The target is a YlxR domain-containing protein from Bacillota.

Target sequence: MKVRKMPLRKCIGCMESKPKKELIRIVRSKDGEMKLDVTGKSAGRGAYICNDMDCFKKMHKKKGLNKAFQQEVDEAIYKQLQEELIKNGE

Starting antibody Fv, numbered sequentially along each chain: VH: EVQLVESGGGLVQPGRSLTLSCGASGFTFSNYYMHWVRQAPGKGLEWVSGINPSSSLTGYADSVKGRFIISRDNAKNSLYLHMRSLTAEDTALYYCAKDPLLNSRSDELEKYWGQGTLVTVSS VL: QSVLTQPPSVSAAPGQKVAISCSGSTSDIDFLSVSWYQQFPGTAPKLLLYDNSKRPSGIPDRFSGSKSGTSATLGITGLQTGDEAVYFCSTFDFVEVVSLFGGGTKLTVL

Predicted complex (target, then binder):
Amino acid sequence: MKVRKMPLRKCIGCMESKPKKELIRIVRSKDGEMKLDVTGKSAGRGAYICNDMDCFKKMHKKKGLNKAFQQEVDEAIYKQLQEELIKNGE
Amino acid sequence: EVQLVESGGGLVQPGRSLTLSCGASGFTFSNYYMHWVRQAPGKGLEWVSGINPSSSLTGYADSVKGRFIISRDNAKNSLYLHMRSLTAEDTALYYCAKDPLLNSRSDELEKYWGQGTLVTVSS
Amino acid sequence: QSVLTQPPSVSAAPGQKVAISCSGSTSDIDFLSVSWYQQFPGTAPKLLLYDNSKRPSGIPDRFSGSKSGTSATLGITGLQTGDEAVYFCSTFDFVEVVSLFGGGTKLTVL
């Protein structure tokens, strides 16, 4: 049996390092689209956030996606991702 | 064709309750944040309340908090405002409004507001 | 009280241009999407601009929007007498579910 070390990632909301499996990946495709990547297998650059609306609030107030992806990110994309996160927590 | 049609307004005495309705058609109602916005005679626009698509998030202006309840029924394409403990300061034309902030680039719609339903609170 | 501040009125001649300001805090303007609405007497407000500068279908490009820090601006060029209306700015925090309107600016074209 192989022992795997669980990689840590920083939540862009609370800025705490946590096992990657405890976080939700936000991925940007080459088209500039963003979505939640619940499988972790989607192509593109990724950022990580807790599955927690408080972390989403913290990230939104400081433009966390703009910083993580080093680009301007429209409020419509933030709203889309919030709704995806709400559905994921149901 | 997009339509938002408010109803349920009327003359009521102070302290009473009233429920406003908004029927929506011509767009996917369940995708949008919806708002109630009011306008007192001769005054500007005042946001009253908002609700997200799933009804899991609601918000209220301080002036109506604790007295008004927003709700929606996505199966009926309907938005509601349940108003209690009405005062003269609640007299206004009440608009149903679709929030203009869309998911990315999916839709541009021409009509975002209904024509309003008048609520008059007077003894 | 409104936390979005607009001048109560502006005026300019036909063919000229005008700018209408909307001021607020970092949390009310800088970090949020600004929308602009046009309202003629006796009618419902009409969406003019959203997401700071985007025009919905049917709005001519002589209407423009911009935002810098805690101030947003609606620009109107080639003024027409039919532009005489009240103009409102608005922001919406969809996370907190709180929206604000400015007090409105009456545009007179003379």

Every structure and every effect on binding described here comes from computational prediction, and none is measured.

Problem, step 1. Heavy S56 in CDR-H2 grazes target I86, and light E96 in CDR-L3 forms a salt bridge with target K57. True or false: heavy S56->I + light E96->W would cost the binder some of its predicted binding.

Solution. True, predicted binding drops sharply, and no reliable complex emerges. Tryptophan cannot supply the charge that pairs with K57, a plausible cause, though the two edits are not separated. The starting design remains the running best.

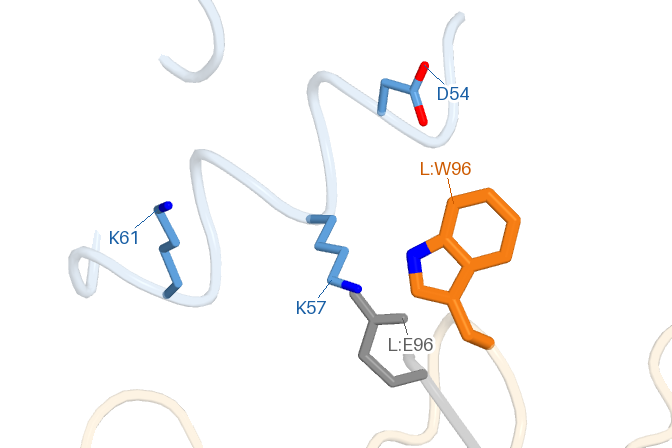
Light E96->W beside target D54, K57 and K61, with the old side chain gray, the new one orange and target residues blue. Each close-up shows one of several predicted models, with close polar atoms joined by dashes; only those that persist from model to model count as bonds in the text.

Problem, step 2. Heavy N103 in CDR-H3 rests against target Q80, and light E96 pairs with K57. How would heavy N103->F + light E96->W change the modelled interaction?

Solution. It would weaken it greatly, leaving the binder's placement uncertain. Both discarded variants share E96->W, which casts suspicion on the missing salt bridge, but phenylalanine may also suit polar Q80 poorly.

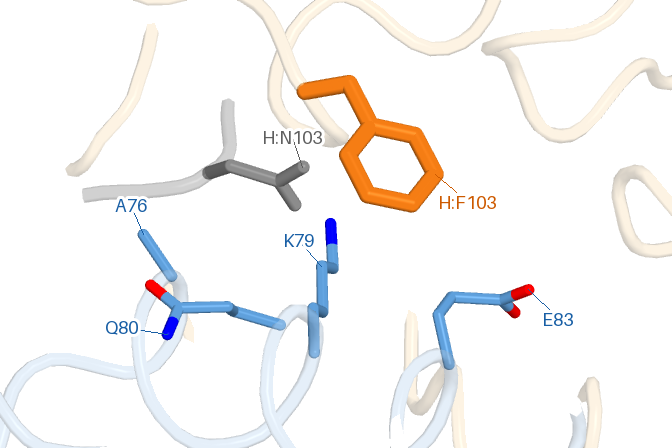
Heavy N103->F with target A76, K79, Q80 and E83.

Problem, step 3. Heavy S54 in CDR-H2 brushes target I86 and E90, while light V95 in CDR-L3 lies against F56, K57 and H60 on a target helix. What does heavy S54->L + light V95->T do to predicted binding?

Solution. Nothing notable; it holds steady, and neither edit is kept. Heavy L54 adds only a glancing touch on K87. Light T95, about the size of valine, keeps the same neighbours and hydrogen-bonds to H60. That bond apparently brings little by itself.

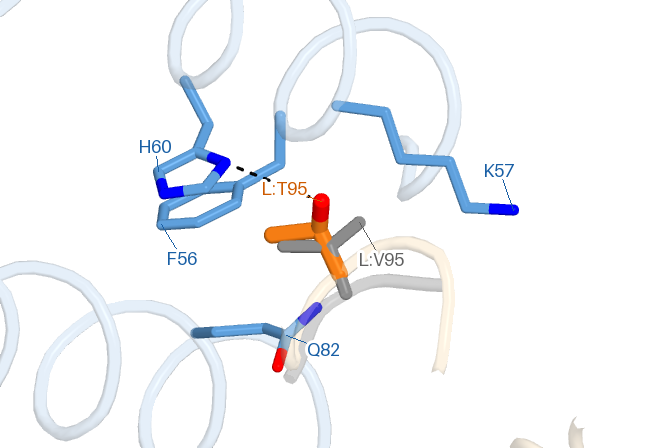
Light V95->T with target F56, K57, H60 and Q82.

Problem, step 4. Heavy N31 in CDR-H1 makes no consistent contact with the target. Determine whether the heavy N31->P variant retains, exceeds, or falls short of the predicted binding of the running best.

Solution. It retains it. Proline also stays clear of the target, and the loop seems to tolerate its rigid backbone. The edit is not carried forward.

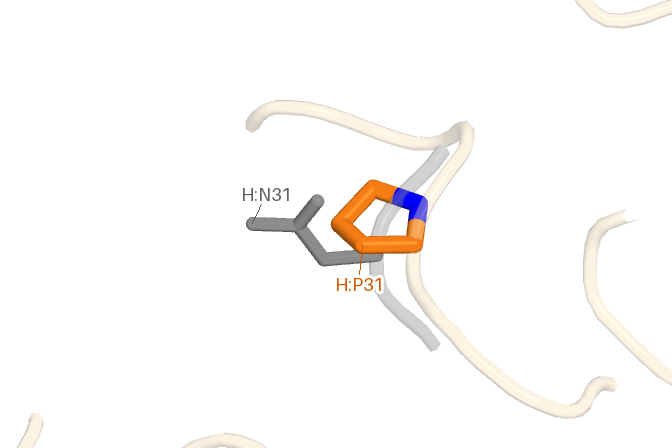
Heavy N31->P, with no target residue near enough to draw.

Problem, step 5. Light F31 in CDR-L1 leans on target K63, and light V95 meets F56, K57 and H60. True or false: with light F31->Y + light V95->Y, the binder is no longer predicted to bind as well as the running best.

Solution. False; it is predicted to bind better and becomes the running best. Light Y31 shifts to K61. Light Y95 keeps valine's partners, reaches M53 and Q82, and hydrogen-bonds to H60. Heavy Y33 gains contact with E83 and light D51 with E75, while light F94 loses Y78. Since threonine also bonded to H60 without a gain, the ring's wider coverage is a likelier benefit, though the two tyrosines share the credit.

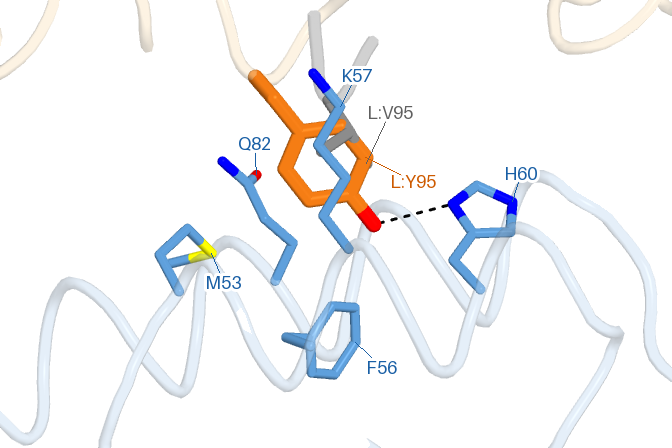
Light V95->Y with target M53, F56, K57, H60 and Q82.

Problem, step 6. Light F94 in CDR-L3 sits against target H60, K79 and Q82. Is the light F94->L variant predicted to bind more tightly than the running best?

Solution. No, far less tightly, with no dependable docking, so F94 stays. This single edit shows that being hydrophobic is not enough here. The flat ring probably bridges two target helices in a way that smaller, branched leucine cannot.

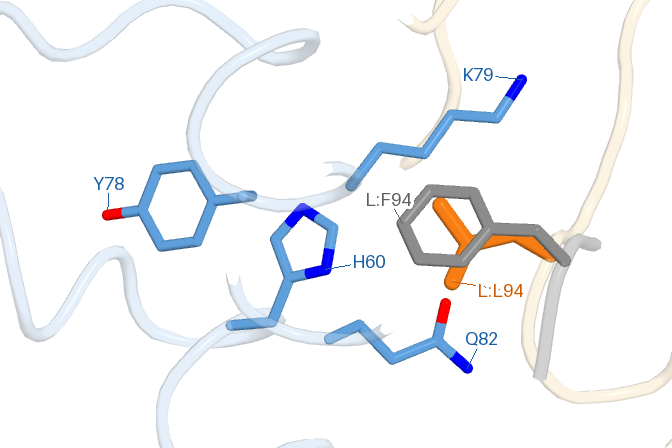
Light F94->L with target H60, Y78, K79 and Q82.

Problem, step 7. Heavy S54 skims target I86 and E90, and light F94 contacts H60, K79 and Q82. True or false: heavy S54->T + light F94->L would cost the binder some of its predicted binding.

Solution. True, the predicted loss is large, and the complex is again unresolved. F94->L does this much alone, so all we learn of threonine at the rim is that it offers no rescue.

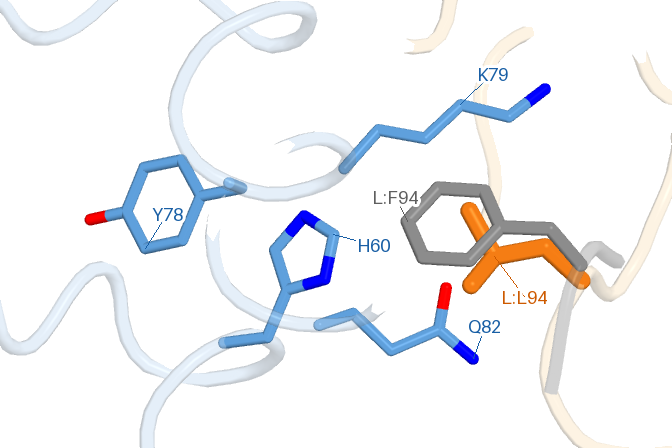
Light F94->L amid target H60, Y78, K79 and Q82.

Problem, step 8. Heavy N103 has no lasting target contact in the running best, whereas light Y95 covers M53, F56, K57, H60 and Q82. How would heavy N103->E + light Y95->R change the modelled interaction?

Solution. It would weaken it severely, and no trustworthy arrangement is found. Arginine trades the ring for a positive charge near K57, and glutamate brings a negative one toward a helix carrying E75 and E83. Either could be responsible, and both are dropped.

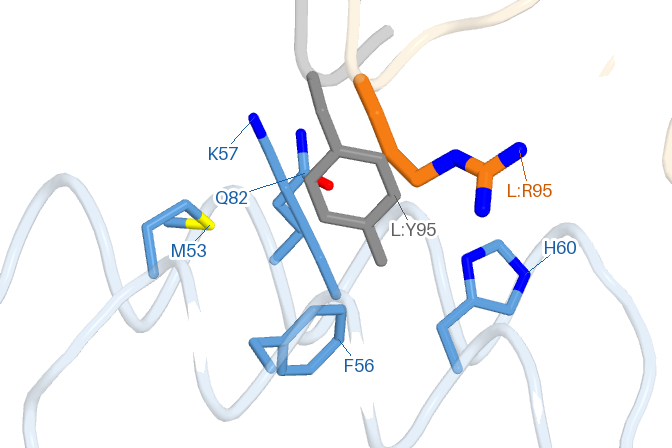
Light Y95->R with target M53, F56, K57, H60 and Q82.

Problem, step 9. Heavy S56 only just reaches target I86 and E90. What does heavy S56->Y do to predicted binding?

Solution. It weakens it, and serine stays. Tyrosine does settle against I86, but heavy L101 in CDR-H3 loses its contact with A76. Bulk at the edge may nudge the binder away from a better fit farther along the same helix.

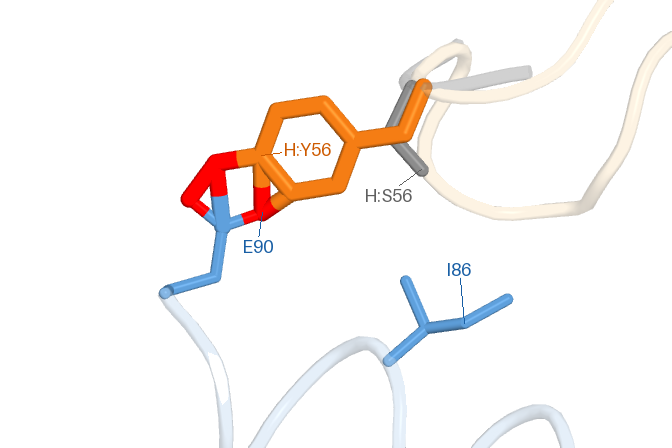
Heavy S56->Y with target I86 and E90.

Problem, step 10. Light D51 in CDR-L2 lies against target E75, and light Y95 spans M53, F56, K57, H60 and Q82. Determine whether light D51->R + light Y95->V retains, exceeds, or falls short of the predicted binding of the running best.

Solution. It falls short and is set aside. Light R51 forms a salt bridge with D74, but two others vanish: light K54 with D74 and heavy D99 with K79. Valine gives up M53, Q82 and the bond to H60, and heavy Y33 lies less closely against E83. New contacts from light Y31 to K63 and light F94 to Y78 do not compensate. Arginine seems to displace an existing partner of D74, though its own effect is not isolated.

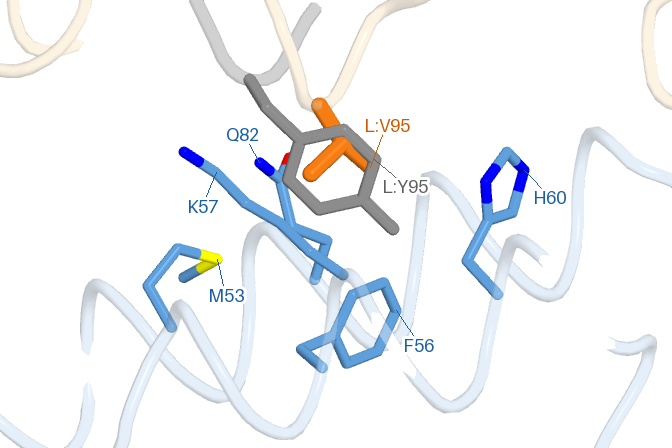
Light Y95->V with target M53, F56, K57, H60 and Q82.

Problem, step 11. Heavy S55 in CDR-H2 has no regular target partner, while light Y95 has its broad patch around F56 and H60. True or false: with heavy S55->G + light Y95->V, the binder is no longer predicted to bind as well as the running best.

Solution. True, it is predicted to bind less well. Glycine stays out of contact, and valine again covers only F56, K57 and H60. Heavy N52 gains a hydrogen bond to E83 and light F94 regains Y78, but heavy Y33, heavy L101 and light D51 lose packing against E83, A76 and E75 respectively. Both reversions to valine fare worse despite keeping light Y31, which suggests that Y95 matters. It stays.

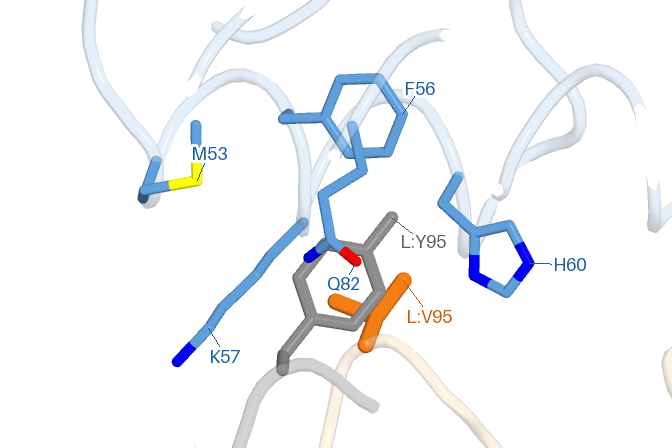
Light Y95->V beside target M53, F56, K57, H60 and Q82.

Problem, step 12. Light S33 in CDR-L1 lightly touches target E75, and light F94 nestles against H60, K79 and Q82. Is light S33->T + light F94->P predicted to bind more tightly than the running best?

Solution. No, much less tightly, and no convincing complex forms. Proline removes the ring, as leucine did, and also constrains the CDR-L3 backbone. It is the likelier cause, although S33->T is untested alone.

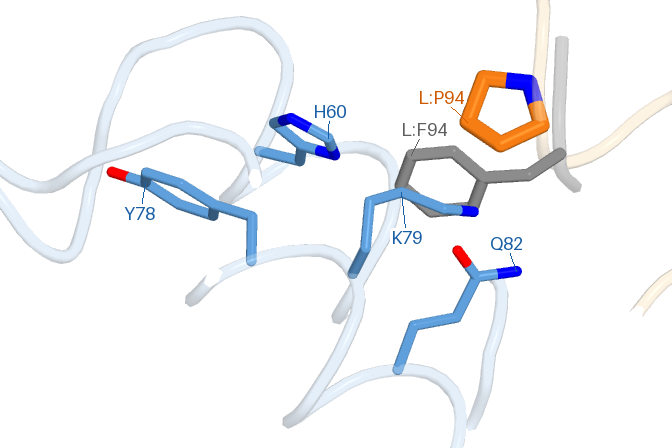
Light F94->P with target H60, Y78, K79 and Q82.

Problem, step 13. Heavy Y33 in CDR-H1 lies against target K79 and E83 and hydrogen-bonds to Q82 and E83. Heavy D99 in CDR-H3 forms a salt bridge with K79. True or false: heavy Y33->E + heavy D99->R would cost the binder some of its predicted binding.

Solution. True, the predicted loss is heavy, with no credible placement. Together the edits would set a negative charge by E83 and a positive one by K79, so repulsion probably compounds the loss of the ring and salt bridge. Neither is kept.

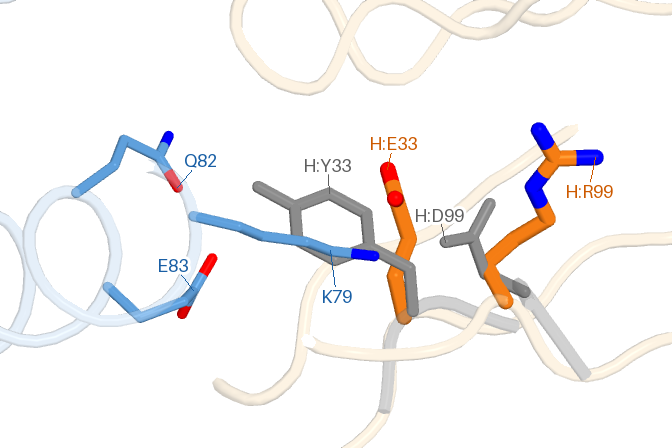
Heavy Y33->E + heavy D99->R, laid onto the earlier design's pose, with target K79, Q82 and E83.

Problem, step 14. Heavy P53 in CDR-H2 rests on target E83. How would heavy P53->T change the modelled interaction?

Solution. It would strengthen it, giving a new running best. Threonine hydrogen-bonds to E83, where proline had no donor to offer. A small polar residue likely suits this carboxylate because it supplies a bond with little added bulk.

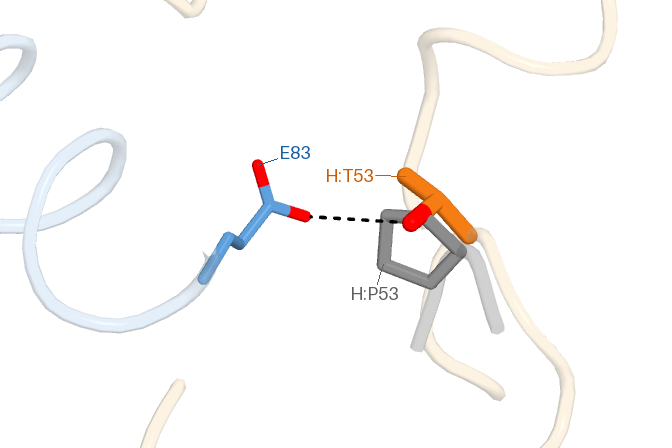
Heavy P53->T with target E83.

Problem, step 15. Heavy L57 in CDR-H2 grazes target Q82 and I86, and heavy N103 now brushes A76, Q80 and E83. What does heavy L57->R + heavy N103->D do to predicted binding?

Solution. It weakens it drastically, leaving the docking in doubt, and the pair is discarded. Aspartate keeps asparagine's shape but swaps a hydrogen-bond donor for a negative charge near E83. That may be the trouble, but this step alone cannot clear arginine.

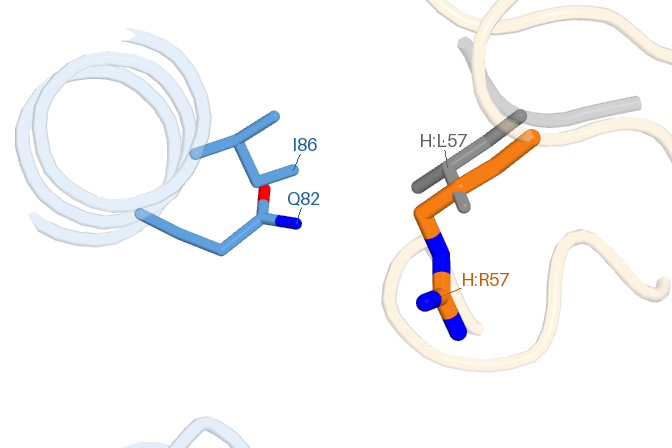
Heavy L57->R with target Q82 and I86.

Problem, step 16. Heavy L57 skims target Q82 and I86, and heavy L102 in CDR-H3 just reaches A76. Determine whether heavy L57->R + heavy L102->E retains, exceeds, or falls short of the predicted binding of the running best.

Solution. It exceeds it, and both edits carry forward. Heavy R57 only grazes I86 and heavy E102 only grazes A76, so their direct contacts do not explain the gain. Heavy N52 acquires a hydrogen bond to E83, perhaps through a small loop adjustment. With arginine acceptable here, N103->D becomes the main suspect in step 15.

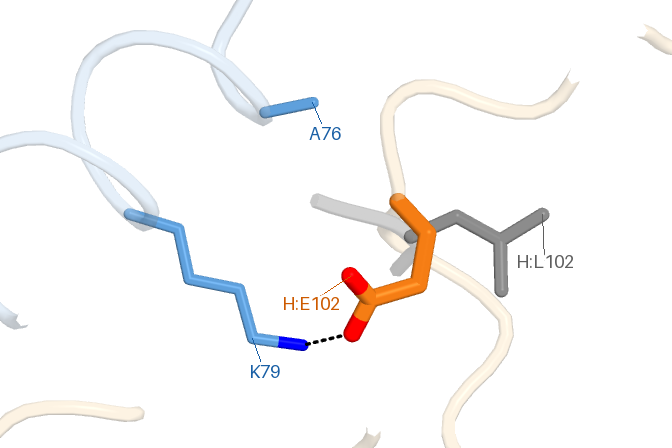
Heavy L102->E with target A76 and K79.

Problem, step 17. Heavy D99 pairs with target K79, and heavy N103 now hydrogen-bonds to Q80. True or false: with heavy D99->E + heavy N103->R, the binder is no longer predicted to bind as well as the running best.

Solution. True, it is predicted to bind far less well, and no firm binding geometry appears. Glutamate keeps the charge but may be too long for the salt bridge, while arginine may crowd Q80. The effects cannot be separated, and both original residues stay.

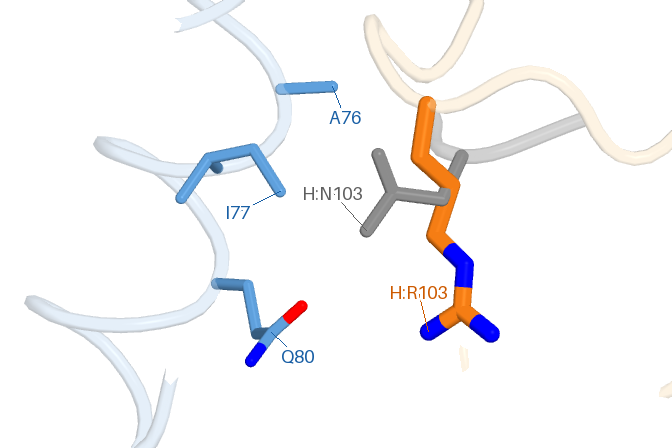
Heavy N103->R, laid onto the earlier design's pose, with target A76, I77 and Q80.

Problem, step 18. Heavy Y33 lies against target K79 and E83, with hydrogen bonds to Q82 and E83. Is the heavy Y33->W variant predicted to bind more tightly than the running best?

Solution. No, less tightly. Tryptophan keeps the packing and the bond to E83 but loses the bond to Q82, and light F94 slips off Y78. Tyrosine's hydroxyl appears placed to serve both polar partners, which the larger ring cannot match.

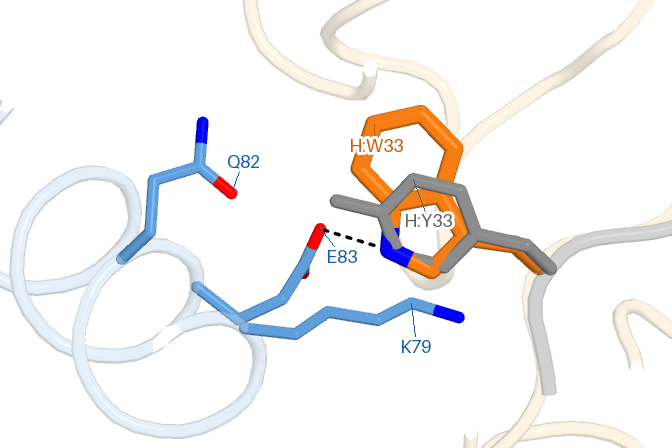
Heavy Y33->W with target K79, Q82 and E83.

The best design overall comes from step 16 and carries heavy P53->T + heavy L57->R + heavy L102->E + light F31->Y + light V95->Y. Its interface is modelled with confidence, and its predicted binding is far better than that of the start.

Final sequence: VH: EVQLVESGGGLVQPGRSLTLSCGASGFTFSNYYMHWVRQAPGKGLEWVSGINTSSSRTGYADSVKGRFIISRDNAKNSLYLHMRSLTAEDTALYYCAKDPLENSRSDELEKYWGQGTLVTVSS VL: QSVLTQPPSVSAAPGQKVAISCSGSTSDIDYLSVSWYQQFPGTAPKLLLYDNSKRPSGIPDRFSGSKSGTSATLGITGLQTGDEAVYFCSTFDFYEVVSLFGGGTKLTVL

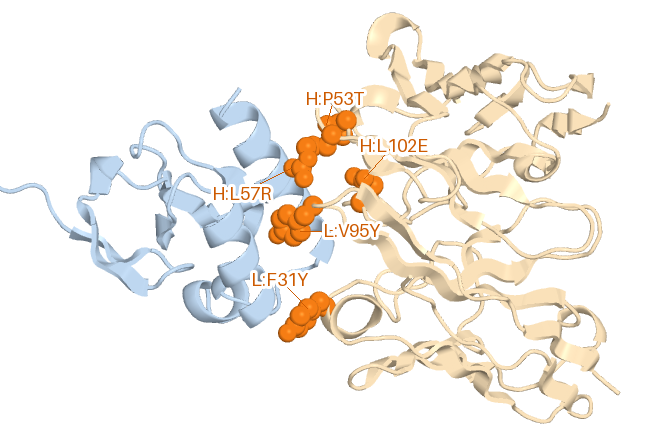
The whole final complex, with the target pale blue, the binder pale orange and the side chains that differ from the start as orange spheres.

What, then, does this target want? The predictions favor a binder that grips two helices. On the one bearing target M53 to K61, they favor tyrosine at light 95 to cover M53, F56, K57 and H60, and glutamate at light 96 to pair with K57, with light Y31 beside K61. Phenylalanine at light 94 links H60 to Y78, K79 and Q82 on the other helix.

Along that second helix, they favor tyrosine at heavy 33 for Q82 and E83, and small hydrogen-bond donors at heavy 52 and 53 for E83. Aspartate at heavy 99 pairs with K79, and asparagine at heavy 103 bonds to Q80. Heavy L101 lies across E75, A76 and K79 and light K54 pairs with D74, though neither is tested by an edit. At the rim, heavy R57 and E102 are favored as a pair.

The predictions argue against removing the rings at light 94 and 95, enlarging heavy Y33, or putting a bulky residue at heavy 56. They also disfavor every variant that replaces light E96, heavy D99 or heavy N103, though each of those comes with a second edit. A new contact is worth having only if the established ones around it can bear the change.